# Engineering a nanobody against an actinomycete response regulator

The target was a response regulator transcription factor from Actinomycetes, possibly a single domain of the protein.

Target sequence: ATPAGNRARELARLAGQRSPGSTTGGQVELTAREREVARLAAQGLRTRDIAGRLRVSPRTVDTHLAHIYGKLGVSSRVELVRLLSVAP

Starting nanobody: EVQLVESGGGLVQPGGSLRLSCAASGRTFSNSFMAWFRQAPGQEREFVAGIILSVGYPLYADSVRGRFTNSRDNSKNTLYLQMNSLRAEDTAVYYCAALKYDPGADRSRPENYDYWGQGTLVTVSS

Predicted structure:
């Protein structure tokens, strides 16, 4: 059962492969909305719960998550939580 | 080499606000983590807040969440800590620190940080 992990990694790779040559200049910063989604996801909320909290569709949350994965260079929820934790 | 210089400390009444600055000079790393620690007399240094520089994502200790805000000015290599609703227990010397990329490191442990500033004293007293 790896299709979801493979898809997340593919989306993250594609988003991160926008080749600005600007990964050194903060070009990949999370937007305010992406920070909210990332924080809630790191707290363990599921996509539906995040969508309800932010009053958007689950599809919108998934789009934000794909961009977040790409910007952070992660390919799974586990990696996201680890990266956004003070103590892994 | 990175050099870190804190400023903005001072004396403030409970409920007041201060803004600390950490100016970084030297070579910086896009995937570095910068953090604020604090140390009260007789206590160990404790993690307060930090930021993942590559994406601007802030992290906070539970004791300050909602009261302190980390931010940065990329054009000036400066990290800020806006401290609101200050309490007596926030009294400490505040240190800026930087950790080179290490996704497995426990960021709450001072021994994992490569660079440290000199500290700036914050006193919250009624």
């Amino acid at each position: 059962a790896t299709p979801a992990g493979n898809r997340a990694r593919e989306l993250a790779r594609l988003a991160g492969q926008r080749s600005p040559g600007s990964t050194t200049g903060g070009q990949v910063e999370l937007t305010a909305r992406e920070r909210e989604v990332a924080r809630l996801a790191a707290q363990g909320l599921r996509t539906r719960d995040i969508a309800g909290r932010l009053r958007v569709s689950p599809r919108t949350v998934d789009t934000h998550l794909a961009h977040i994965y790409g910007k952070l260079g992660v390919s799974s929820r586990v990696e996201l939580v680890r990266l956004l934790s003070v103590a892994p | 080499e990175v050099q870190l210089v804190e400023s903005g400390g001072g004396l403030v009444q409970p409920g007041g606000s201060l803004r600390l600055s950490c100016a970084a000079s030297g070579r910086t790393f896009s995937n570095s983590f910068m953090a604020w620690f604090r140390q009260a007399p007789g206590q160990e240094r404790e993690f307060v807040a930090g930021i993942i520089l590559s994406v601007g994502y802030p992290l906070y200790a539970d004791s300050v969440r909602g009261r302190f805000t980390n931010s940065r000015d990329n054009s000036k290599n400066t990290l800020y800590l806006q401290m609101n609703s200050l309490r007596a227990e926030d009294t400490a010397v505040y240190y800026c620190a930087a950790l080179k990329y290490d996704p497995g490191a426990d960021r709450s442990r001072p021994e994992n940080y490569d660079y440290w500033g000199q500290g700036t004293l914050v006193t919250v007293s009624s």

The site comprised helical target residues, including R35, L72, L83 and L84, and the loops around L30 and V86. Numbering runs sequentially along each chain, without an antibody scheme. All structures and outcomes were computed, and none was measured at the bench. Each mutant was made from the running best, initially the starting nanobody, and compared with it.

## CDR2 and CDR3 at the target's C-terminal end

Y57Q, in CDR2, underperformed in silico. The tyrosine had rested against the target's L30, R35 and L84, whereas the mutant could not be placed reliably. Glutamine probably made a poor substitute for a broad ring on this largely nonpolar surface.

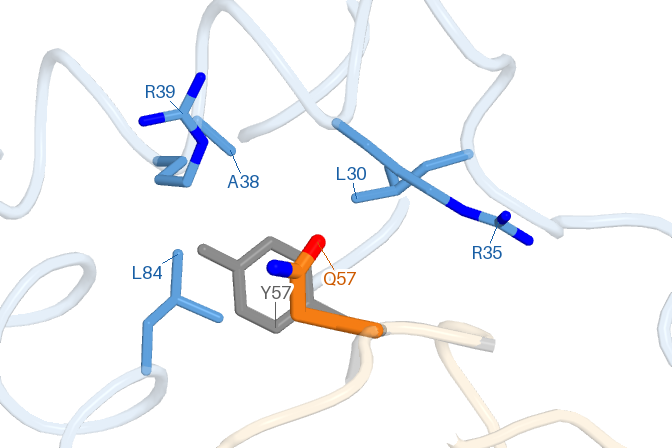
Y57Q overlaid on the earlier pose near target L30, R35 and L84, with the old side chain gray, the new one orange and target residues blue. Only one of the repeated predictions is pictured each time, with dashes for its possible hydrogen bonds; only those that persist from model to model count as bonds in the text.

With R107T, in CDR3, predicted binding was far weaker. The arginine had hydrogen-bonded to the target backbone at L83 and S85, and met V86 through both packing and a backbone-to-backbone bond. No dependable pose emerged for threonine, which may have been too short to reach the same partners.

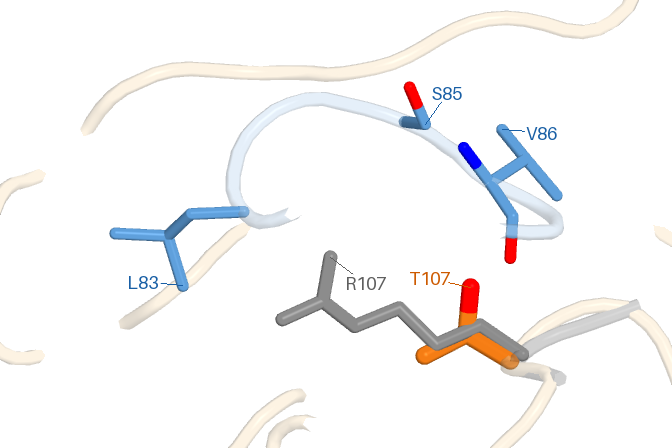
R107T overlaid on the earlier pose beside target L83, S85 and V86.

L59D scored below the running best. This CDR2 leucine had lain against the target's L84 and V86, and the mutant's position was uncertain. Covering a carboxylate with nonpolar groups costs it its water, a likely penalty here.

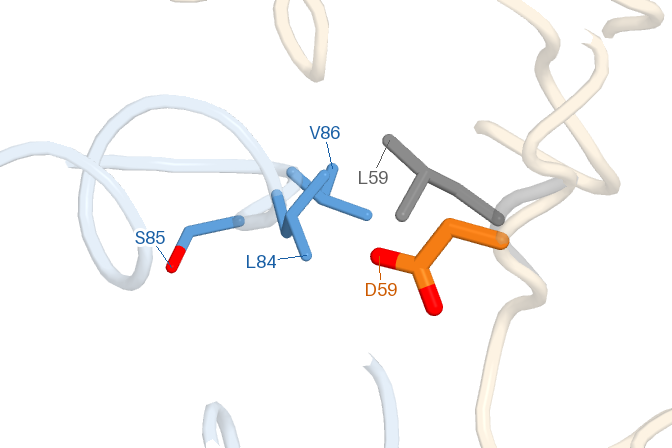
L59D overlaid on the earlier pose beside target L84, S85 and V86.

L59V also weakened predicted binding and left the pose unresolved. Because valine is nonpolar too, the result suggested that contact with the target's L84 and V86 depended on leucine's reach or shape as well.

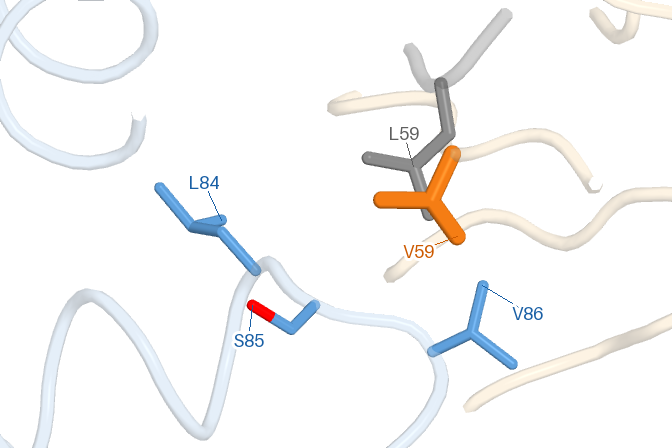
L59V beside target L84, S85 and V86.

## CDR2 and its surroundings

V55W, in CDR2, outperformed the starting design in silico and became the running best. Valine had touched the target's L30, K71 and L72. In a shifted pose, tryptophan kept L30 and L72 and added R35, A38, R39, L80 and L84. Its large ring plausibly suited this patch of leucines, alanine and arginine stems.

The backbone bond to target L30 passed from binder position 55 to S54, and the binder's Y101 gained packing and a hydrogen bond at target G73. Meanwhile, the binder's G56 lost its bond to target R35, and its Y57 left L30.

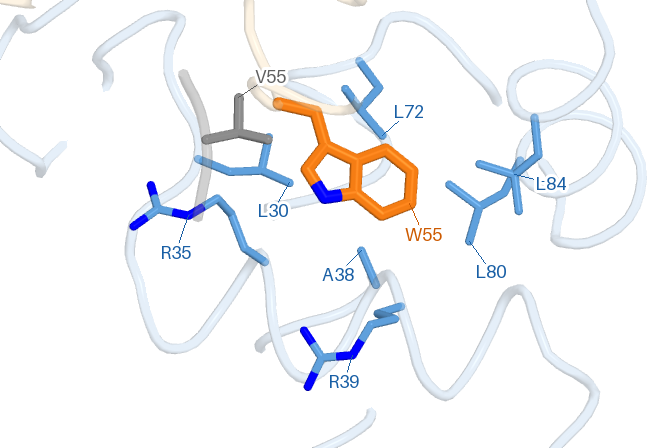
V55W among target L30, R35, A38, R39, L72, L80 and L84.

Y57R scored far below the new running best. The tyrosine now leaned only on target L84, yet replacing it left no reliable pose. A positive charge may have been unwelcome beside that leucine and the target's nearby R39.

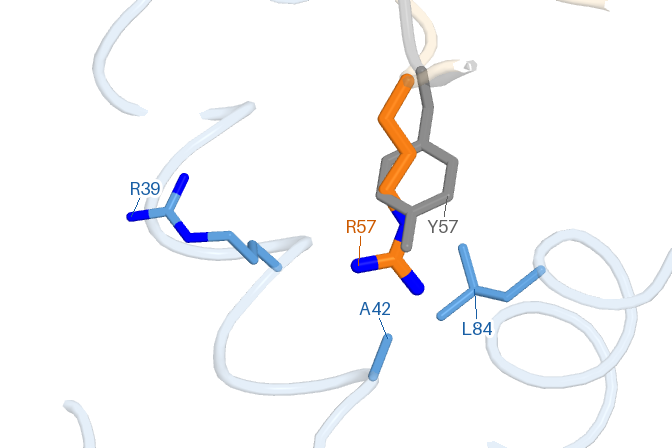
Y57R overlaid on the earlier pose near target R39, A42 and L84.

S32F, in CDR1, left predicted binding essentially unchanged and was not kept. Neither side chain made lasting contact with the target. The pose moved, separating binder Y101 from target G73 and binder R107's packing from target L83, so those contacts appeared dispensable.

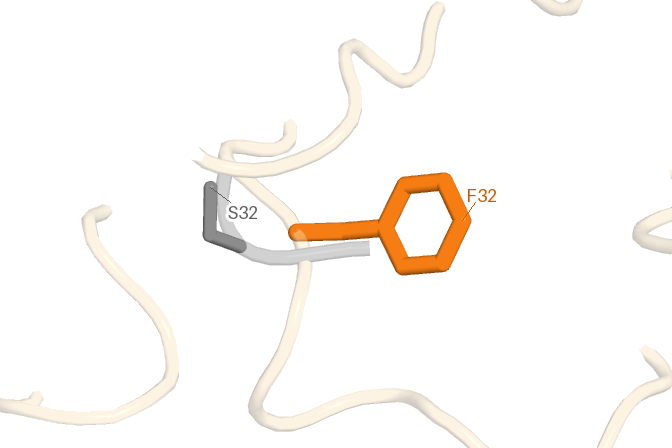
S32F, with the old binder overlaid on the new pose and no target residue close enough to draw.

Predicted binding was much weaker with W55F. Phenylalanine kept all of tryptophan's target partners except L80. As the pose shifted, binder Y101 stopped packing against target G73, while binder S30 and Y57 picked up target Q27 and R39, respectively. These modest differences hardly explained so large a drop, although the smaller ring may have filled the patch less snugly.

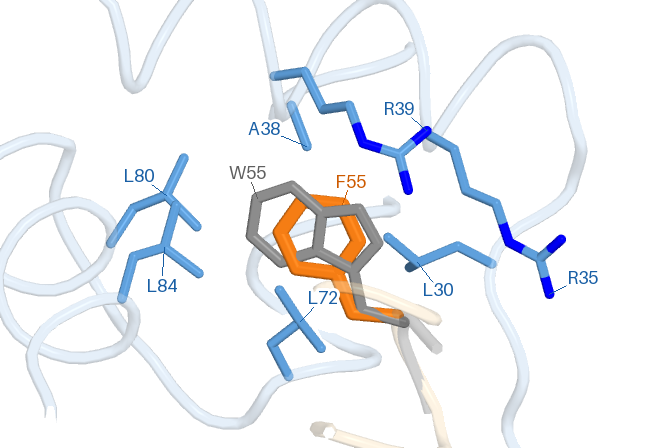
W55F among target L30, R35, A38, R39, L72, L80 and L84.

Y57S underperformed badly in silico, with no trustworthy placement on the target. Serine presumably offered too little surface to replace the tyrosine against target L84.

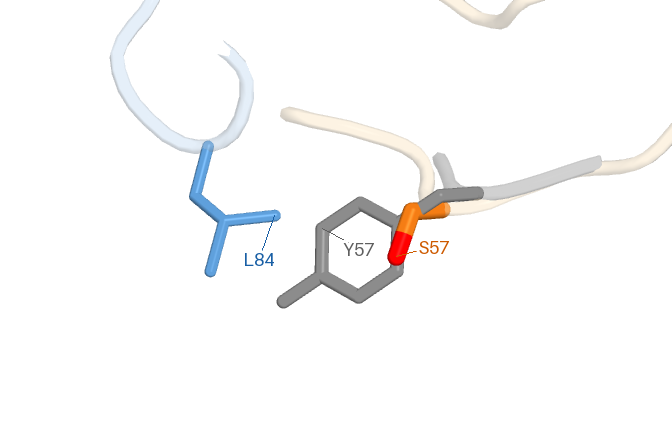
Y57S overlaid on the earlier pose beside target L84.

Y57L scored below the running best. Leucine preserved the contact with target L84, although binder Y101 lost its hydrogen bond to target G73. The drop was smaller than with arginine or serine, suggesting that nonpolar bulk supplied part of what the tyrosine ring provided.

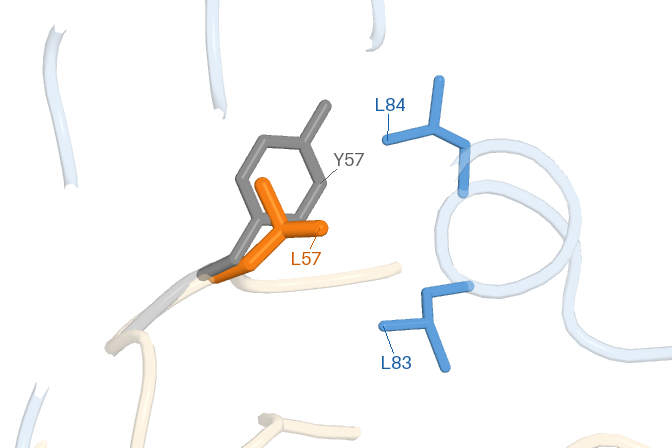
Y57L beside target L83 and L84.

L53Y, also in CDR2, gave weaker predicted binding. Both side chains merely grazed target E29. The pose shifted and the bond from binder Y101 to target G73 disappeared, but S32F had lost that bond without penalty, so the cause remained unclear.

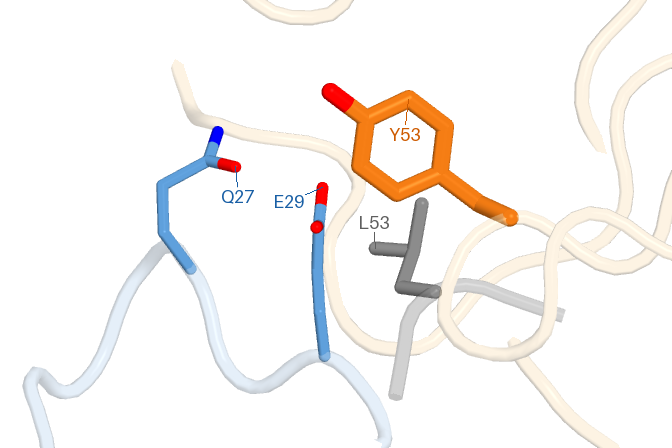
L53Y near target Q27 and E29.

## The loops around the last helix

R107T, retested with W55 present, again scored far below the running best. Arginine had bonded to the target backbone at L83, S85 and V86 and lain against L83 and V86, while threonine gave no reliable pose. The tryptophan evidently could not compensate for this loss.

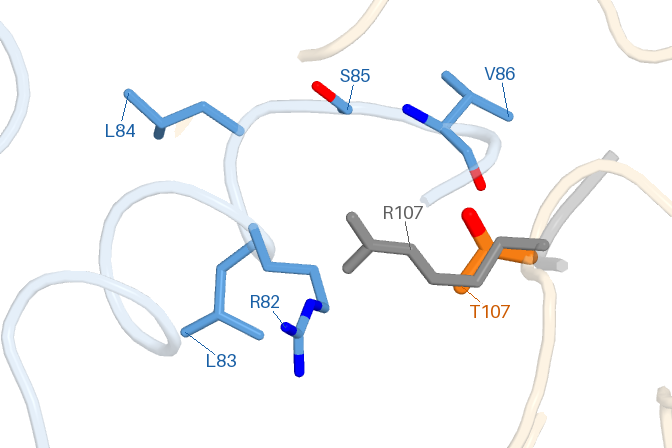
R107T overlaid on the earlier pose along target R82 through V86.

W55R sharply weakened predicted binding, and the mutant could not be docked with confidence. Arginine is large, but it probably matched the target's leucines poorly and brought like charge toward the target's R35 and R39.

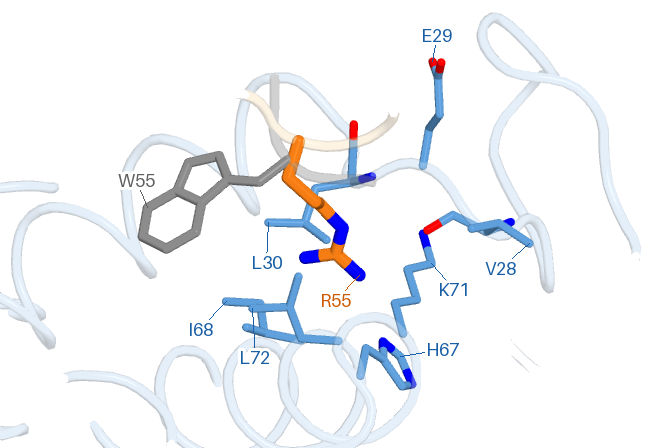
W55R overlaid on the earlier pose near target L30, K71 and L72.

D106E, in CDR3, underperformed in silico. Aspartate had nestled against target A87, whereas glutamate found no stable partner. The neighboring binder R107 also lost its backbone bond and packing with target V86. Since the charge was unchanged, the extra methylene may have disturbed the loop's fit.

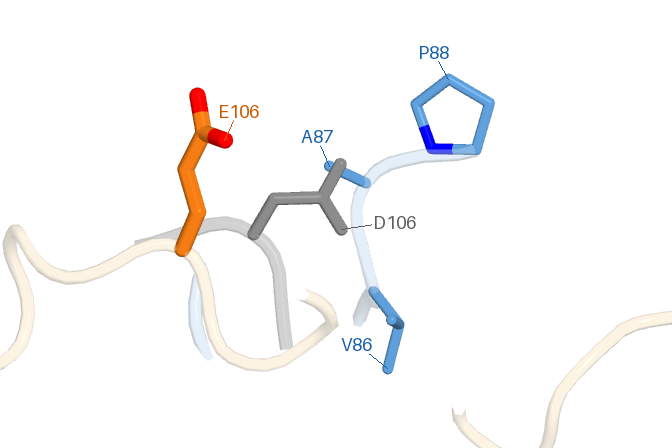
D106E near target V86, A87 and P88.

For I52E, in CDR2, predicted binding was far weaker. Isoleucine had packed against target L83, and the mutant had no well-defined pose. A charge at this nonpolar contact was the likely difficulty.

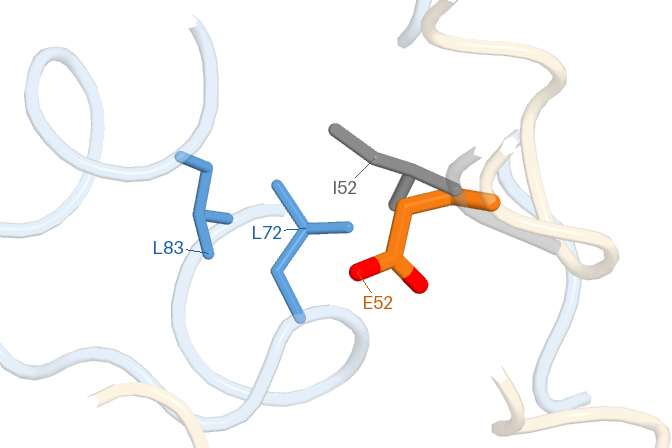
I52E overlaid on the earlier pose near target L72 and L83.

L59N scored far below the running best. Asparagine traded leucine's packing on target L84 for a hydrogen bond to its backbone, and touched S85 and V86. In the altered pose, binder Y57 reached target R39, but binder S54 lost its bond to target L30, and W55 left target L72 and L80. The new polar contact apparently did not repay the disruption elsewhere.

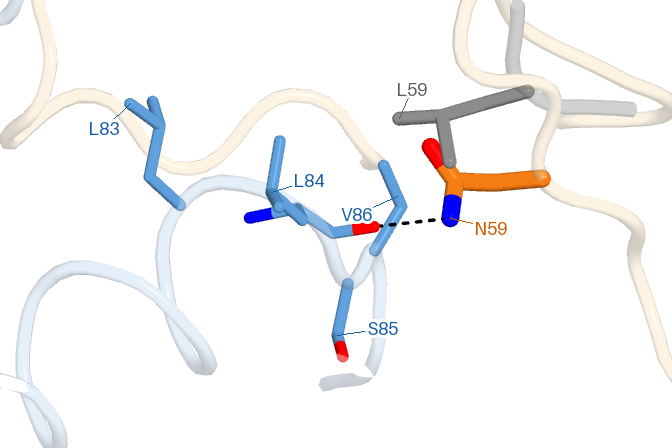
L59N beside target L83 through V86.

W55D underperformed by a wide margin in silico and gave no credible pose. Although aspartate might have attracted the target's R35 and R39, it probably left bare the leucines that tryptophan had covered.

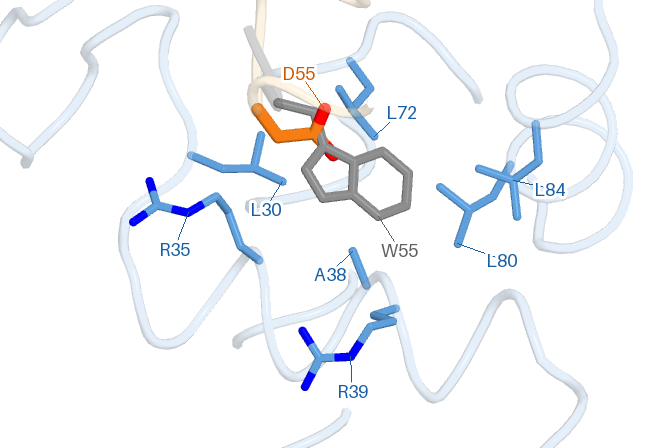
W55D overlaid on the earlier pose near target L30, R35, R39 and L72.

## CDR3 along the target's tail

R107K strengthened predicted binding and joined V55W in the running best. Lysine retained the bonds to the target backbone at L83, S85 and V86 and the packing on V86, but not that on L83. The pose shifted, costing binder W55 its contact with target L80 and binder Y101 its bonds to target L72 and G73. These losses did not explain the gain, though lysine, unlike threonine, preserved a long, positively charged hydrogen-bond donor.

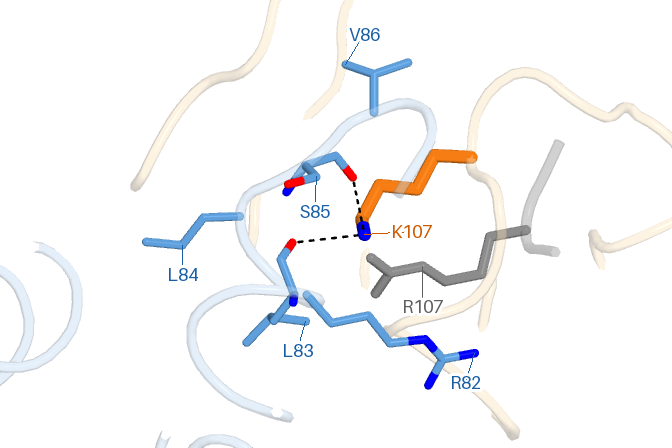
R107K along target R82 through V86.

A105V, in CDR3, scored above the running best and was kept. Like alanine, valine only brushed the target's V86 and P88. As the pose moved, binder Y101 gained a bond to the backbone of target L72 and packed against L72 and L83, while the framework's N74 lost its bond to target E29. The benefit was therefore probably indirect, perhaps arising from how the branched side chain positioned the loop.

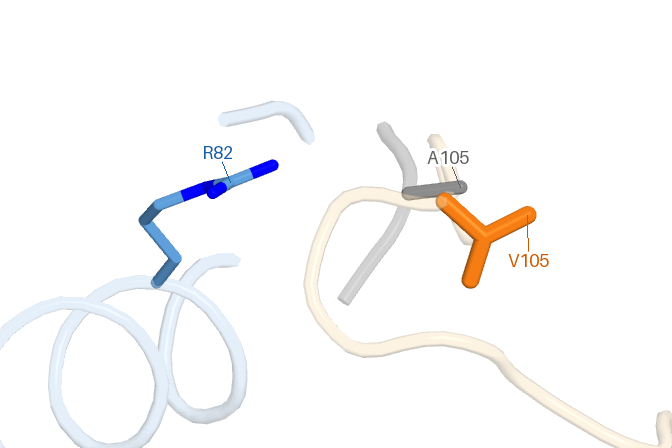
A105V near target R82.

## What the target wants from a binder

The best design overall carried V55W+A105V+R107K. It scored far above the starting nanobody, and its interface was predicted with confidence.

Final nanobody: EVQLVESGGGLVQPGGSLRLSCAASGRTFSNSFMAWFRQAPGQEREFVAGIILSWGYPLYADSVRGRFTNSRDNSKNTLYLQMNSLRAEDTAVYYCAALKYDPGVDKSRPENYDYWGQGTLVTVSS

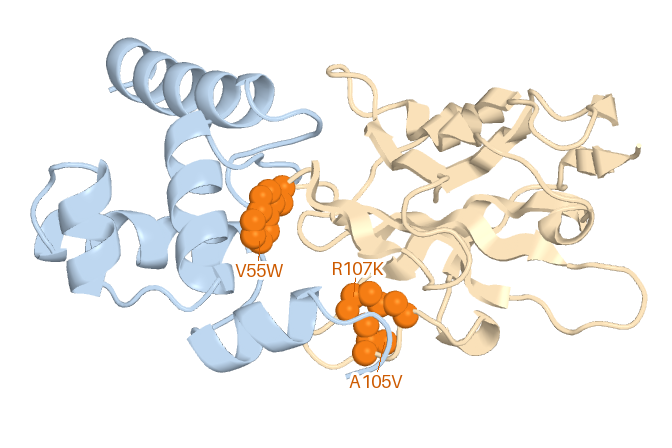
The final complex, with the target pale blue, the binder pale orange and side chains that differ from the start as orange spheres.

The predictions favored a nonpolar core built from CDR2. Tryptophan at binder position 55 covered the target's L30, R35, A38, R39, L72 and L84, and even phenylalanine fell far short. Around it, the preferred binder residues were isoleucine at 52 against target L83, tyrosine at 57 against L84, and leucine at 59 against L84 and V86.

In CDR3, they favored a long, positive donor at 107 for the target's exposed backbone at L83 and S85, with lysine ahead of arginine. Aspartate suited 106, beside target A87, and valine suited 105. Other modelled contacts were never tested by a direct change: binder F47 with target V86, S54 with L30, Y101 with L72 and L83, P103 with V74 and E79, and salt bridges from the framework's R72 and K76 to E29.

The predictions disfavored charged or small polar side chains in the CDR2 core, a short residue at 107 and a longer acid at 106. Added aromatic bulk helped at 55, where it met a broad nonpolar patch, but brought no benefit at 32 or 53, where there was little or no target to touch.